This site on a GST N-terminal domain-containing protein mixes two kinds of chemistry. Aromatic and aliphatic side chains lie among arginines, glutamates and exposed backbone, so a binder must cover nonpolar surface without leaving buried polar groups unpaired. The structures and binding effects here are model predictions, and experiments might show otherwise.

Target: MAYTLYITNKRYSSWSMRPWVLLHALNIPFEEKLVYAEAKQRQTIFYEFSPTGLVPCLYDGEEGHAVWESLALCEYIAEKHPQVWPSDRIARAFARSAAAEMHAGFHAIRNECGMNVGLRIDIGTPSAALQKDLDRFTELFNQGIAKFGGPWLAGKEFTAADAFFAPIASRLNTYGLHLDGEAQKYMDRLWEHPAVQLWVKQGRVETQREPFHEKEALAGDRKLLEEY

Starting binder: MKKSDFKNEDEAKQMIFRLFYEGRFSRAVNLARQFDFTADDLADAFEDSLAYGGGFDVSLIDEEEFYEALDLYASDFFDLFN

The predicted pose of the binder on its target:
């Protein structure tokens, strides 16, 4: 029947954004369960549905069991919806590798540029570590576009690989960061994707705030440019 | 920042407290994890520095905000968003 996807704050949660954007982009029906919790409540509220207390977490029907970890969600969905990954074996290997690299790495942008769809910020000159992440995104995206012909990372169809980088498009937008060449054009296309813009619109109308996440976005010499 | 950037655990704790003061909570948490410092370890170091006037420079840290950040660290709440 229907997938149920448990997520948290659309303003901040890059992990929630990935499967949410994927399901919307591929027109796969699901019921959204948006759950907010302060840190002290997390051990009771999130553990009611998630074995790890983390999001995203997927259920398949009322009697289904939890599928946790964003990459596991993608593979689970792909068993019934093979368009989650490219049909071509070489493109599919690239897509999976790229998604796994995003899942496991890029710690500078994660730590320095927390996702916040409600802000535009001038961070000044990127740190050396952040610039290294940006350079790797440029290299990775240019390779995928050149090898598979675009407009998406692993070919002509939107896949889980693109959904995995949707939070990067959001972070580039919030913090005024830019990539080079075809990589930037790919990020612009991803940012403009209707599923991504729907997430952004819904995140911008959320009233729930996380004060430490808001404060960290503006830490140091950063300047708030816009608040939505 | 990596664990290998620091000579010892005390140098790392001093940087963690500086990151808390600067509002760079995710960076403080990431560094603490690399050293396997628990929230209790950081609370103990903070309290010892207040009580004995040695160890670490904690004078500019807002105590209430610091303990709230430690509660978020202990619950892995920062992991929800990155």
């Amino acid at each position: 029947m229907a997938y149920t996807l448990y997520i948290t704050n659309k303003r901040y949660s890059s992990w929630s954004m990935r499967p949410w954007v994927l399901l919307h982009a591929l027109n796969i029906p699901f019921e959204e369960k948006l759950v907010y919790a302060e840190a002290k409540q997390r051990q009771t509220i999130f553990y009611e549905f998630s074995p790890t207390g983390l999001v995203p977490c997927l259920y398949d029907g009322e009697e289904g069991h939890a599928v946790w970890e964003s990459l596991a969600l993608c593979e689970y969905i792909a068993e019934k919806h093979p368009q989650v990954w490219p049909s071509d074996r070489i493109a599919r290997a690239f897509a999976r590798s790229a998604a796994a690299e995003m899942h496991a790495g890029f710690h500078a942008i994660r730590n320095e540029c927390g996702m916040n769809v409600g802000l535009r910020i001038d961070i000044g000159t990127p740190s050396a570590a952040l610039q290294k992440d940006l350079d790797r995104f440029t290299e990775l995206f240019n390779q995928g576009i050149a090898k598979f012909g675009g407009p998406w990372l692993a070919g002509k169809e939107f896949t889980a690989a693109d959904a995995f980088f949707a939070p990067i498009a959001s972070r580039l937008n919030t913090y005024g960061l830019h990539l080079d060449g075809e990589a930037q054009k790919y990020m612009d296309r991803l940012w403009e994707h209707p599923a991504v813009q729907l997430w952004v619109k819904q995140g911008r109308v959320e009233t729930q705030r996380e004060p430490f996440h808001e404060k960290e976005a503006l830490a140091g010499d950063r300047k708030l440019l816009e608040e939505y | 920042m990596k664990k290998s950037d620091f000579k010892n655990e005390d140098e790392a704790k001093q940087m963690i407290f500086r990151l808390f003061y600067e509002g760079r909570f995710s960076r403080a948490v990431n560094l603490a994890r690399q050293f396997d410092f628990t929230a209790d370890d950081l609370a103990d170091a903070f309290e010892d520095s207040l009580a004995y006037g040695g160890g670490f420079d904690v004078s500019l840290i807002d105590e209430e905000e610091f303990y709230e950040a430690l509660d978020l660290y202990a619950s892995d709440f920062f992991d929800l968003f990155n």

The binder has 82 residues. Its helix 4 gathers around target F212, helix 2 reaches from target K215 and E216 across to N111 and E112, and the C-terminal loop lies near target Y12, S14 and R110. Each candidate modifies the best design so far, called the baseline, and only improvements are carried forward.

## Candidate 1: L72D

Judged against the baseline, the L72D variant's predicted hold is neither firmer nor looser. The helix 4 leucine rests against target F212, and aspartate keeps that contact while also reaching A39. Since a charge is tolerated, this position is probably partly exposed to water.

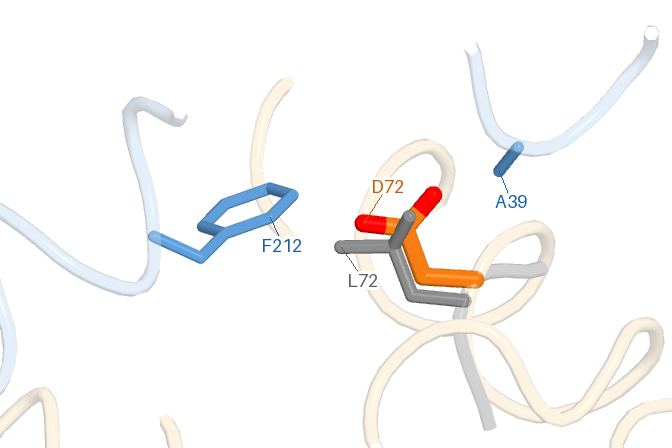
L72D beside target A39 and F212, with the old side chain gray, the new one orange and target residues blue. These views use one predicted model apiece and draw its polar contacts as dashes; the text counts only contacts that most of the models share.

## Candidate 2: R27M

What R27M does to predicted binding is improve it greatly, making this the new baseline. The helix 2 arginine lies against target N111 and E112, forming a salt bridge with the latter. Methionine gives up the bridge but keeps both contacts, while binder S26 and N30 settle onto target N111 and binder F81 gains a backbone hydrogen bond with target S14. A flexible, neutral side chain may cover this patch without the cost of desolvating a charge.

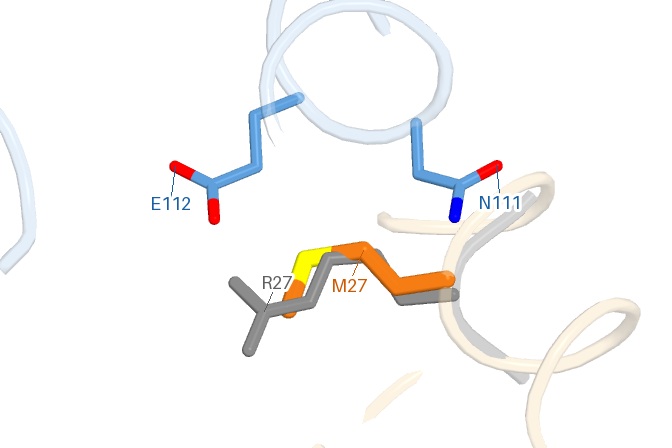
R27M beside target N111 and E112.

## Candidate 3: K3V and A69F

With K3V and A69F, the design is predicted to be as good a binder as the baseline. Loop position 3 has no lasting contact with the target either way. On helix 4, phenylalanine meets target F212 just as alanine does, and nearby contacts are both gained and lost. Neither change is kept.

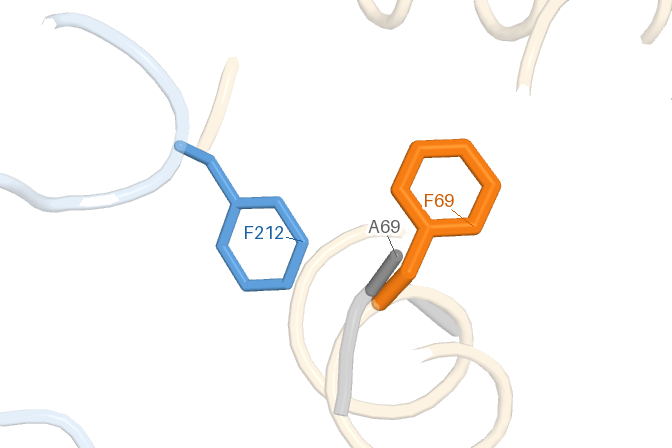
A69F beside target F212.

## Candidate 4: D76S

The modelled hold of D76S is no firmer or looser than the baseline's. The loop aspartate has no steady partner, and serine only grazes target R42, Q43 and L54, apparently too lightly to matter.

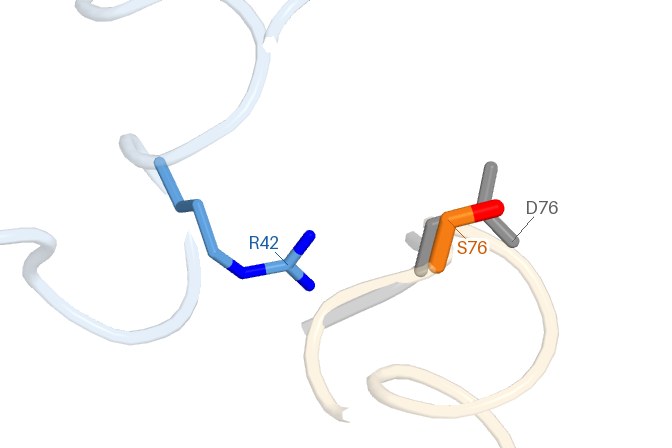
D76S near target R42.

## Candidate 5: F77N and F81N

Together, F77N and F81N reduce predicted binding sharply. In the terminal loop, F77 leans on target R42 and E210, while F81 nestles among target T8, N9, Y12, S13, E210 and H213. The asparagines make hydrogen bonds but surrender most of that packing, and binder L80 loses its bond to target S13. Small amides seem a poor exchange for the rings, though the pair cannot tell us which loss matters more.

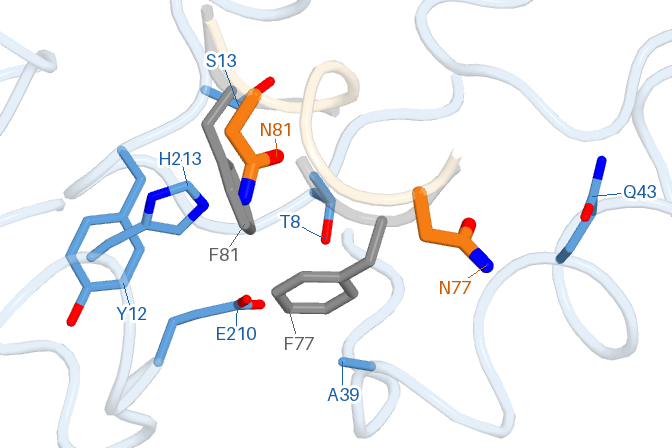
F77N and F81N among target residues including Y12, S13, E210 and H213.

## Candidate 6: F77S

The F77S variant is expected to bind as well as the baseline. Serine loses the ring's packing and merely brushes target R42, and binder L80 again loses its bond to target S13. That tolerance points toward F81N as the likelier problem in the previous pair, although serine and asparagine need not behave alike.

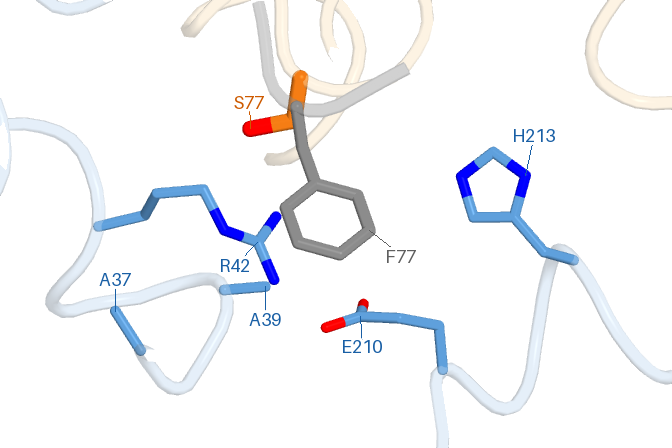
F77S near target R42, E210 and H213.

## Candidate 7: F25V

Against the baseline, the computed hold of F25V is far looser. This helix 2 phenylalanine lies against target F212 and K215, with its backbone hydrogen-bonded to target E216. The variant cannot be placed reliably on the target, so its contacts are unknown. A short, branched valine plausibly lacks the reach to anchor the helix.

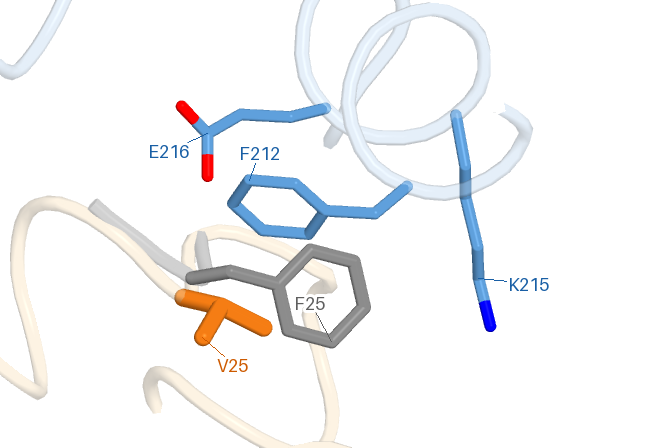
F25V with target F212, K215 and E216.

## Candidate 8: L72I and N82F

The effect of L72I with N82F is a large drop in predicted binding. Isoleucine preserves the helix 4 contacts with target A39 and F212. At the binder's last residue, however, backbone hydrogen bonds to target S14, R110 and R171 give way to glancing contacts, and helix 2 loses some packing on target N111 and E112. I suspect the ring unseats the terminus from its polar pocket, but neither change is tested alone.

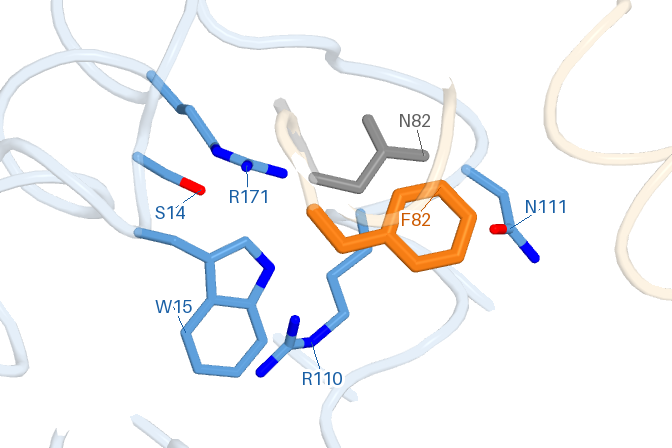
N82F among target S14, W15, R110, N111 and R171.

## Candidate 9: R24F and A69F

The variant with R24F and A69F is a better predicted binder, and both changes enter the baseline. The loop arginine only skims target E216, A219 and G220, whereas phenylalanine packs against the last two, and binder E22 gains a backbone hydrogen bond with target G220. Such small residues may offer a ring an accessible surface. Binder F69 keeps its position's contact with target F212, now joined by binder F78. The earlier neutral pair containing A69F suggests that R24F contributes more, without proving it.

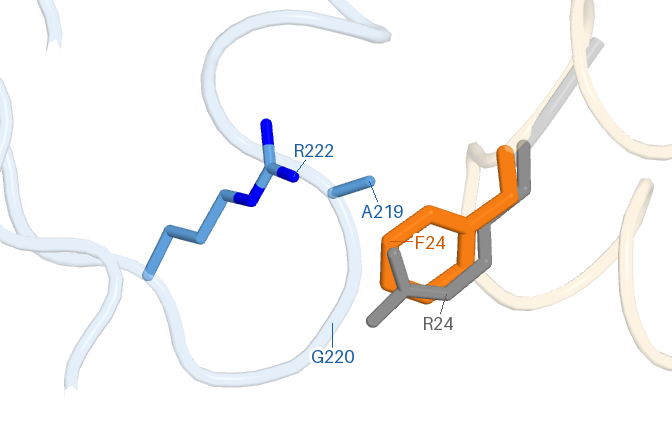
R24F beside target A219, G220 and R222.

## Candidate 10: F24I and N30E

With F24I and N30E, the predicted hold is looser than the baseline's. Isoleucine scarcely reaches target A219, and the backbone bond between binder E22 and target G220 disappears. On helix 2, glutamate trades packing for a hydrogen bond to target N111, which binder M27 no longer touches. Either disturbance could account for the loss.

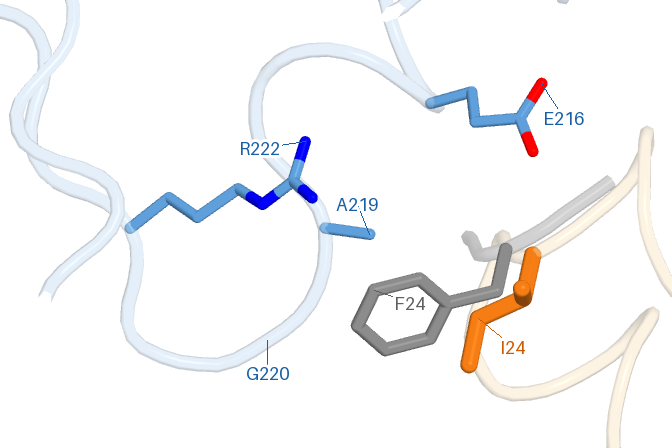
F24I near target E216, A219, G220 and R222.

## Candidate 11: N82Q

What N82Q does to computed binding is essentially nothing. Glutamine loses the asparagine's side-chain hydrogen bonds to target R110 and N111, but the terminal backbone still bonds to R110 and R171 and adds target S14. The backbone seems to do much of the work here.

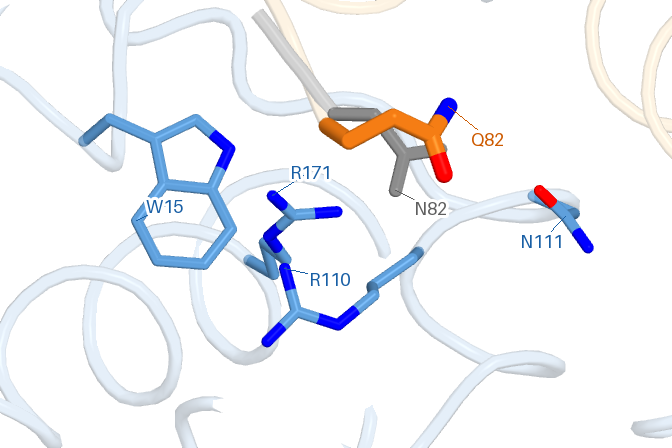
N82Q among target W15, R110, N111 and R171.

## Candidate 12: D79W

As modelled, D79W is as good a binder as the baseline. The loop aspartate sits just within reach of target W15 and L54. Tryptophan hydrogen-bonds to W15 through its backbone, but its large ring finds no steady packing, which may be why it brings no benefit.

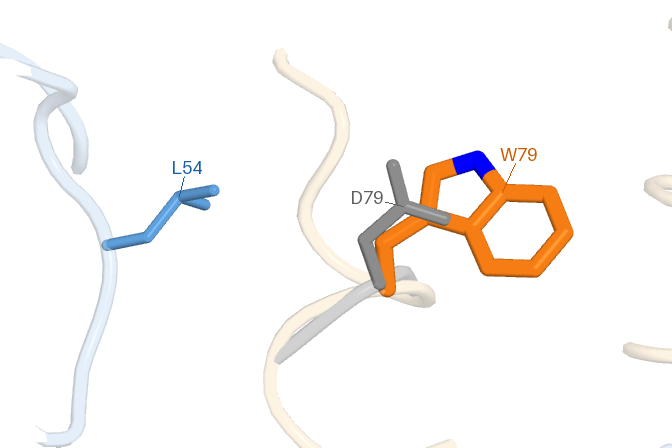
D79W near target L54.

## Candidate 13: S75Q

The expected hold of S75Q matches that of the baseline. At the end of helix 4, a backbone hydrogen bond moves from target R42 to Q43, against which the glutamine also packs. This looks like an even exchange.

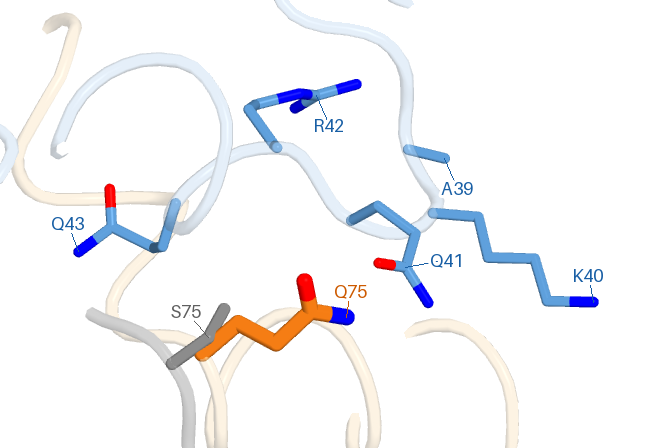
S75Q beside the target stretch from A39 to Q43.

## Candidate 14: G23F and N30T

Combining G23F and N30T cuts predicted binding severely. In the baseline, the loop glycine lies just off target K215, E216 and A219, and N30 rests on target N111. No dependable bound arrangement emerges for the variant. A ring might crowd the loop or strain a turn suited to glycine, and branched threonine might unsettle helix 2, but the effects cannot be separated.

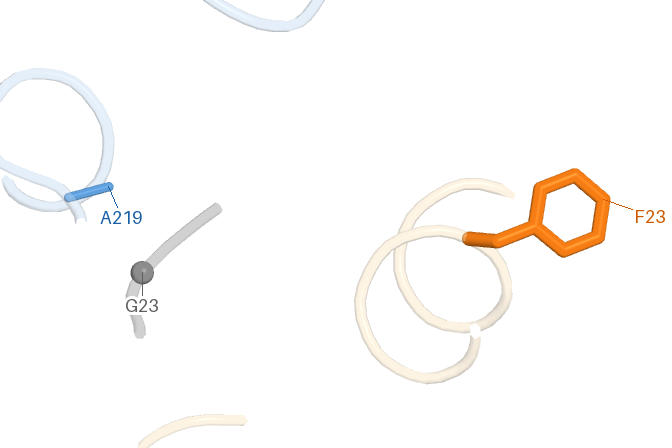
G23F near target A219, with the variant laid onto the earlier design's pose.

## Candidate 15: D76G

The D76G variant is predicted to be a better binder and becomes the baseline. Both residues only graze target R42, so direct contacts do not explain the gain. Further along the loop, binder F81 picks up target A37 while losing its E210 contact and a hydrogen bond to target S14. Serine also removed the charge, without benefit on an earlier baseline, so glycine's backbone freedom is the more plausible cause.

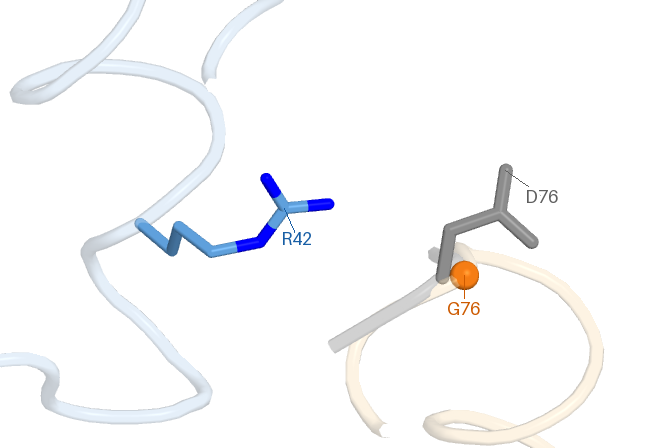
D76G near target R42.

## Candidate 16: N82E

Judged against the baseline, N82E has a looser predicted hold. Glutamate makes backbone hydrogen bonds to target S14 and R171 but loses the asparagine's packing on target R110 and its bond to N111. Binder S75 also lets go of target R42. Glutamine shed similar side-chain contacts harmlessly, so the added charge, next to the terminal carboxylate, may be the trouble.

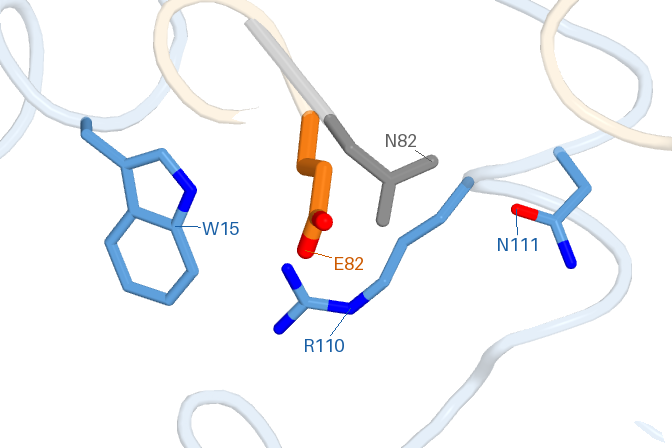
N82E beside target W15, R110 and N111.

## What the target wants

The best design is candidate 15, which carries R24F, R27M, A69F and D76G and is predicted to bind far better than the start.

Final binder: MKKSDFKNEDEAKQMIFRLFYEGFFSMAVNLARQFDFTADDLADAFEDSLAYGGGFDVSLIDEEEFYEFLDLYASGFFDLFN

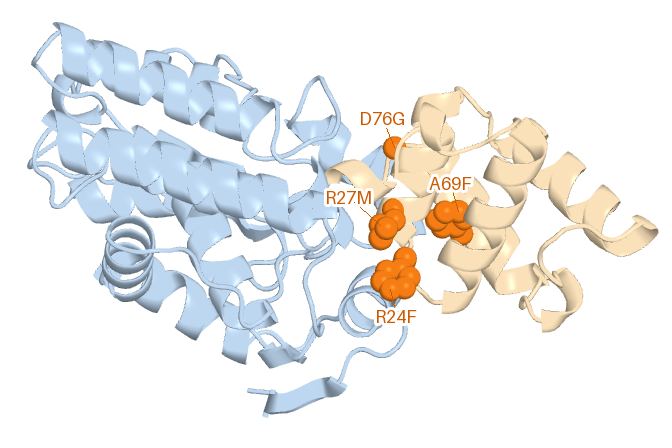
The final complex, with the target pale blue, the binder pale orange and side chains that differ from the start as orange spheres.

The predictions favor an aromatic anchor at binder position 25, against target F212 and K215, and probably rings at 81, near target Y12 and H213, and at 24, over target A219 and G220. They prefer methionine to arginine at 27, even opposite a glutamate, and glycine at 76. Position 82 suits a neutral amide that leaves the terminal backbone free to engage target R171.

Binder positions 69 and 72 help surround target F212 but appear tolerant, as do 75, 77 and 79. The predictions argue against shrinking F25 or placing an acid at 82. Less certainly, because the evidence comes from paired changes, they also discourage bulky rings at 23 or 82, removing the rings at 24 or 81, and replacing N30.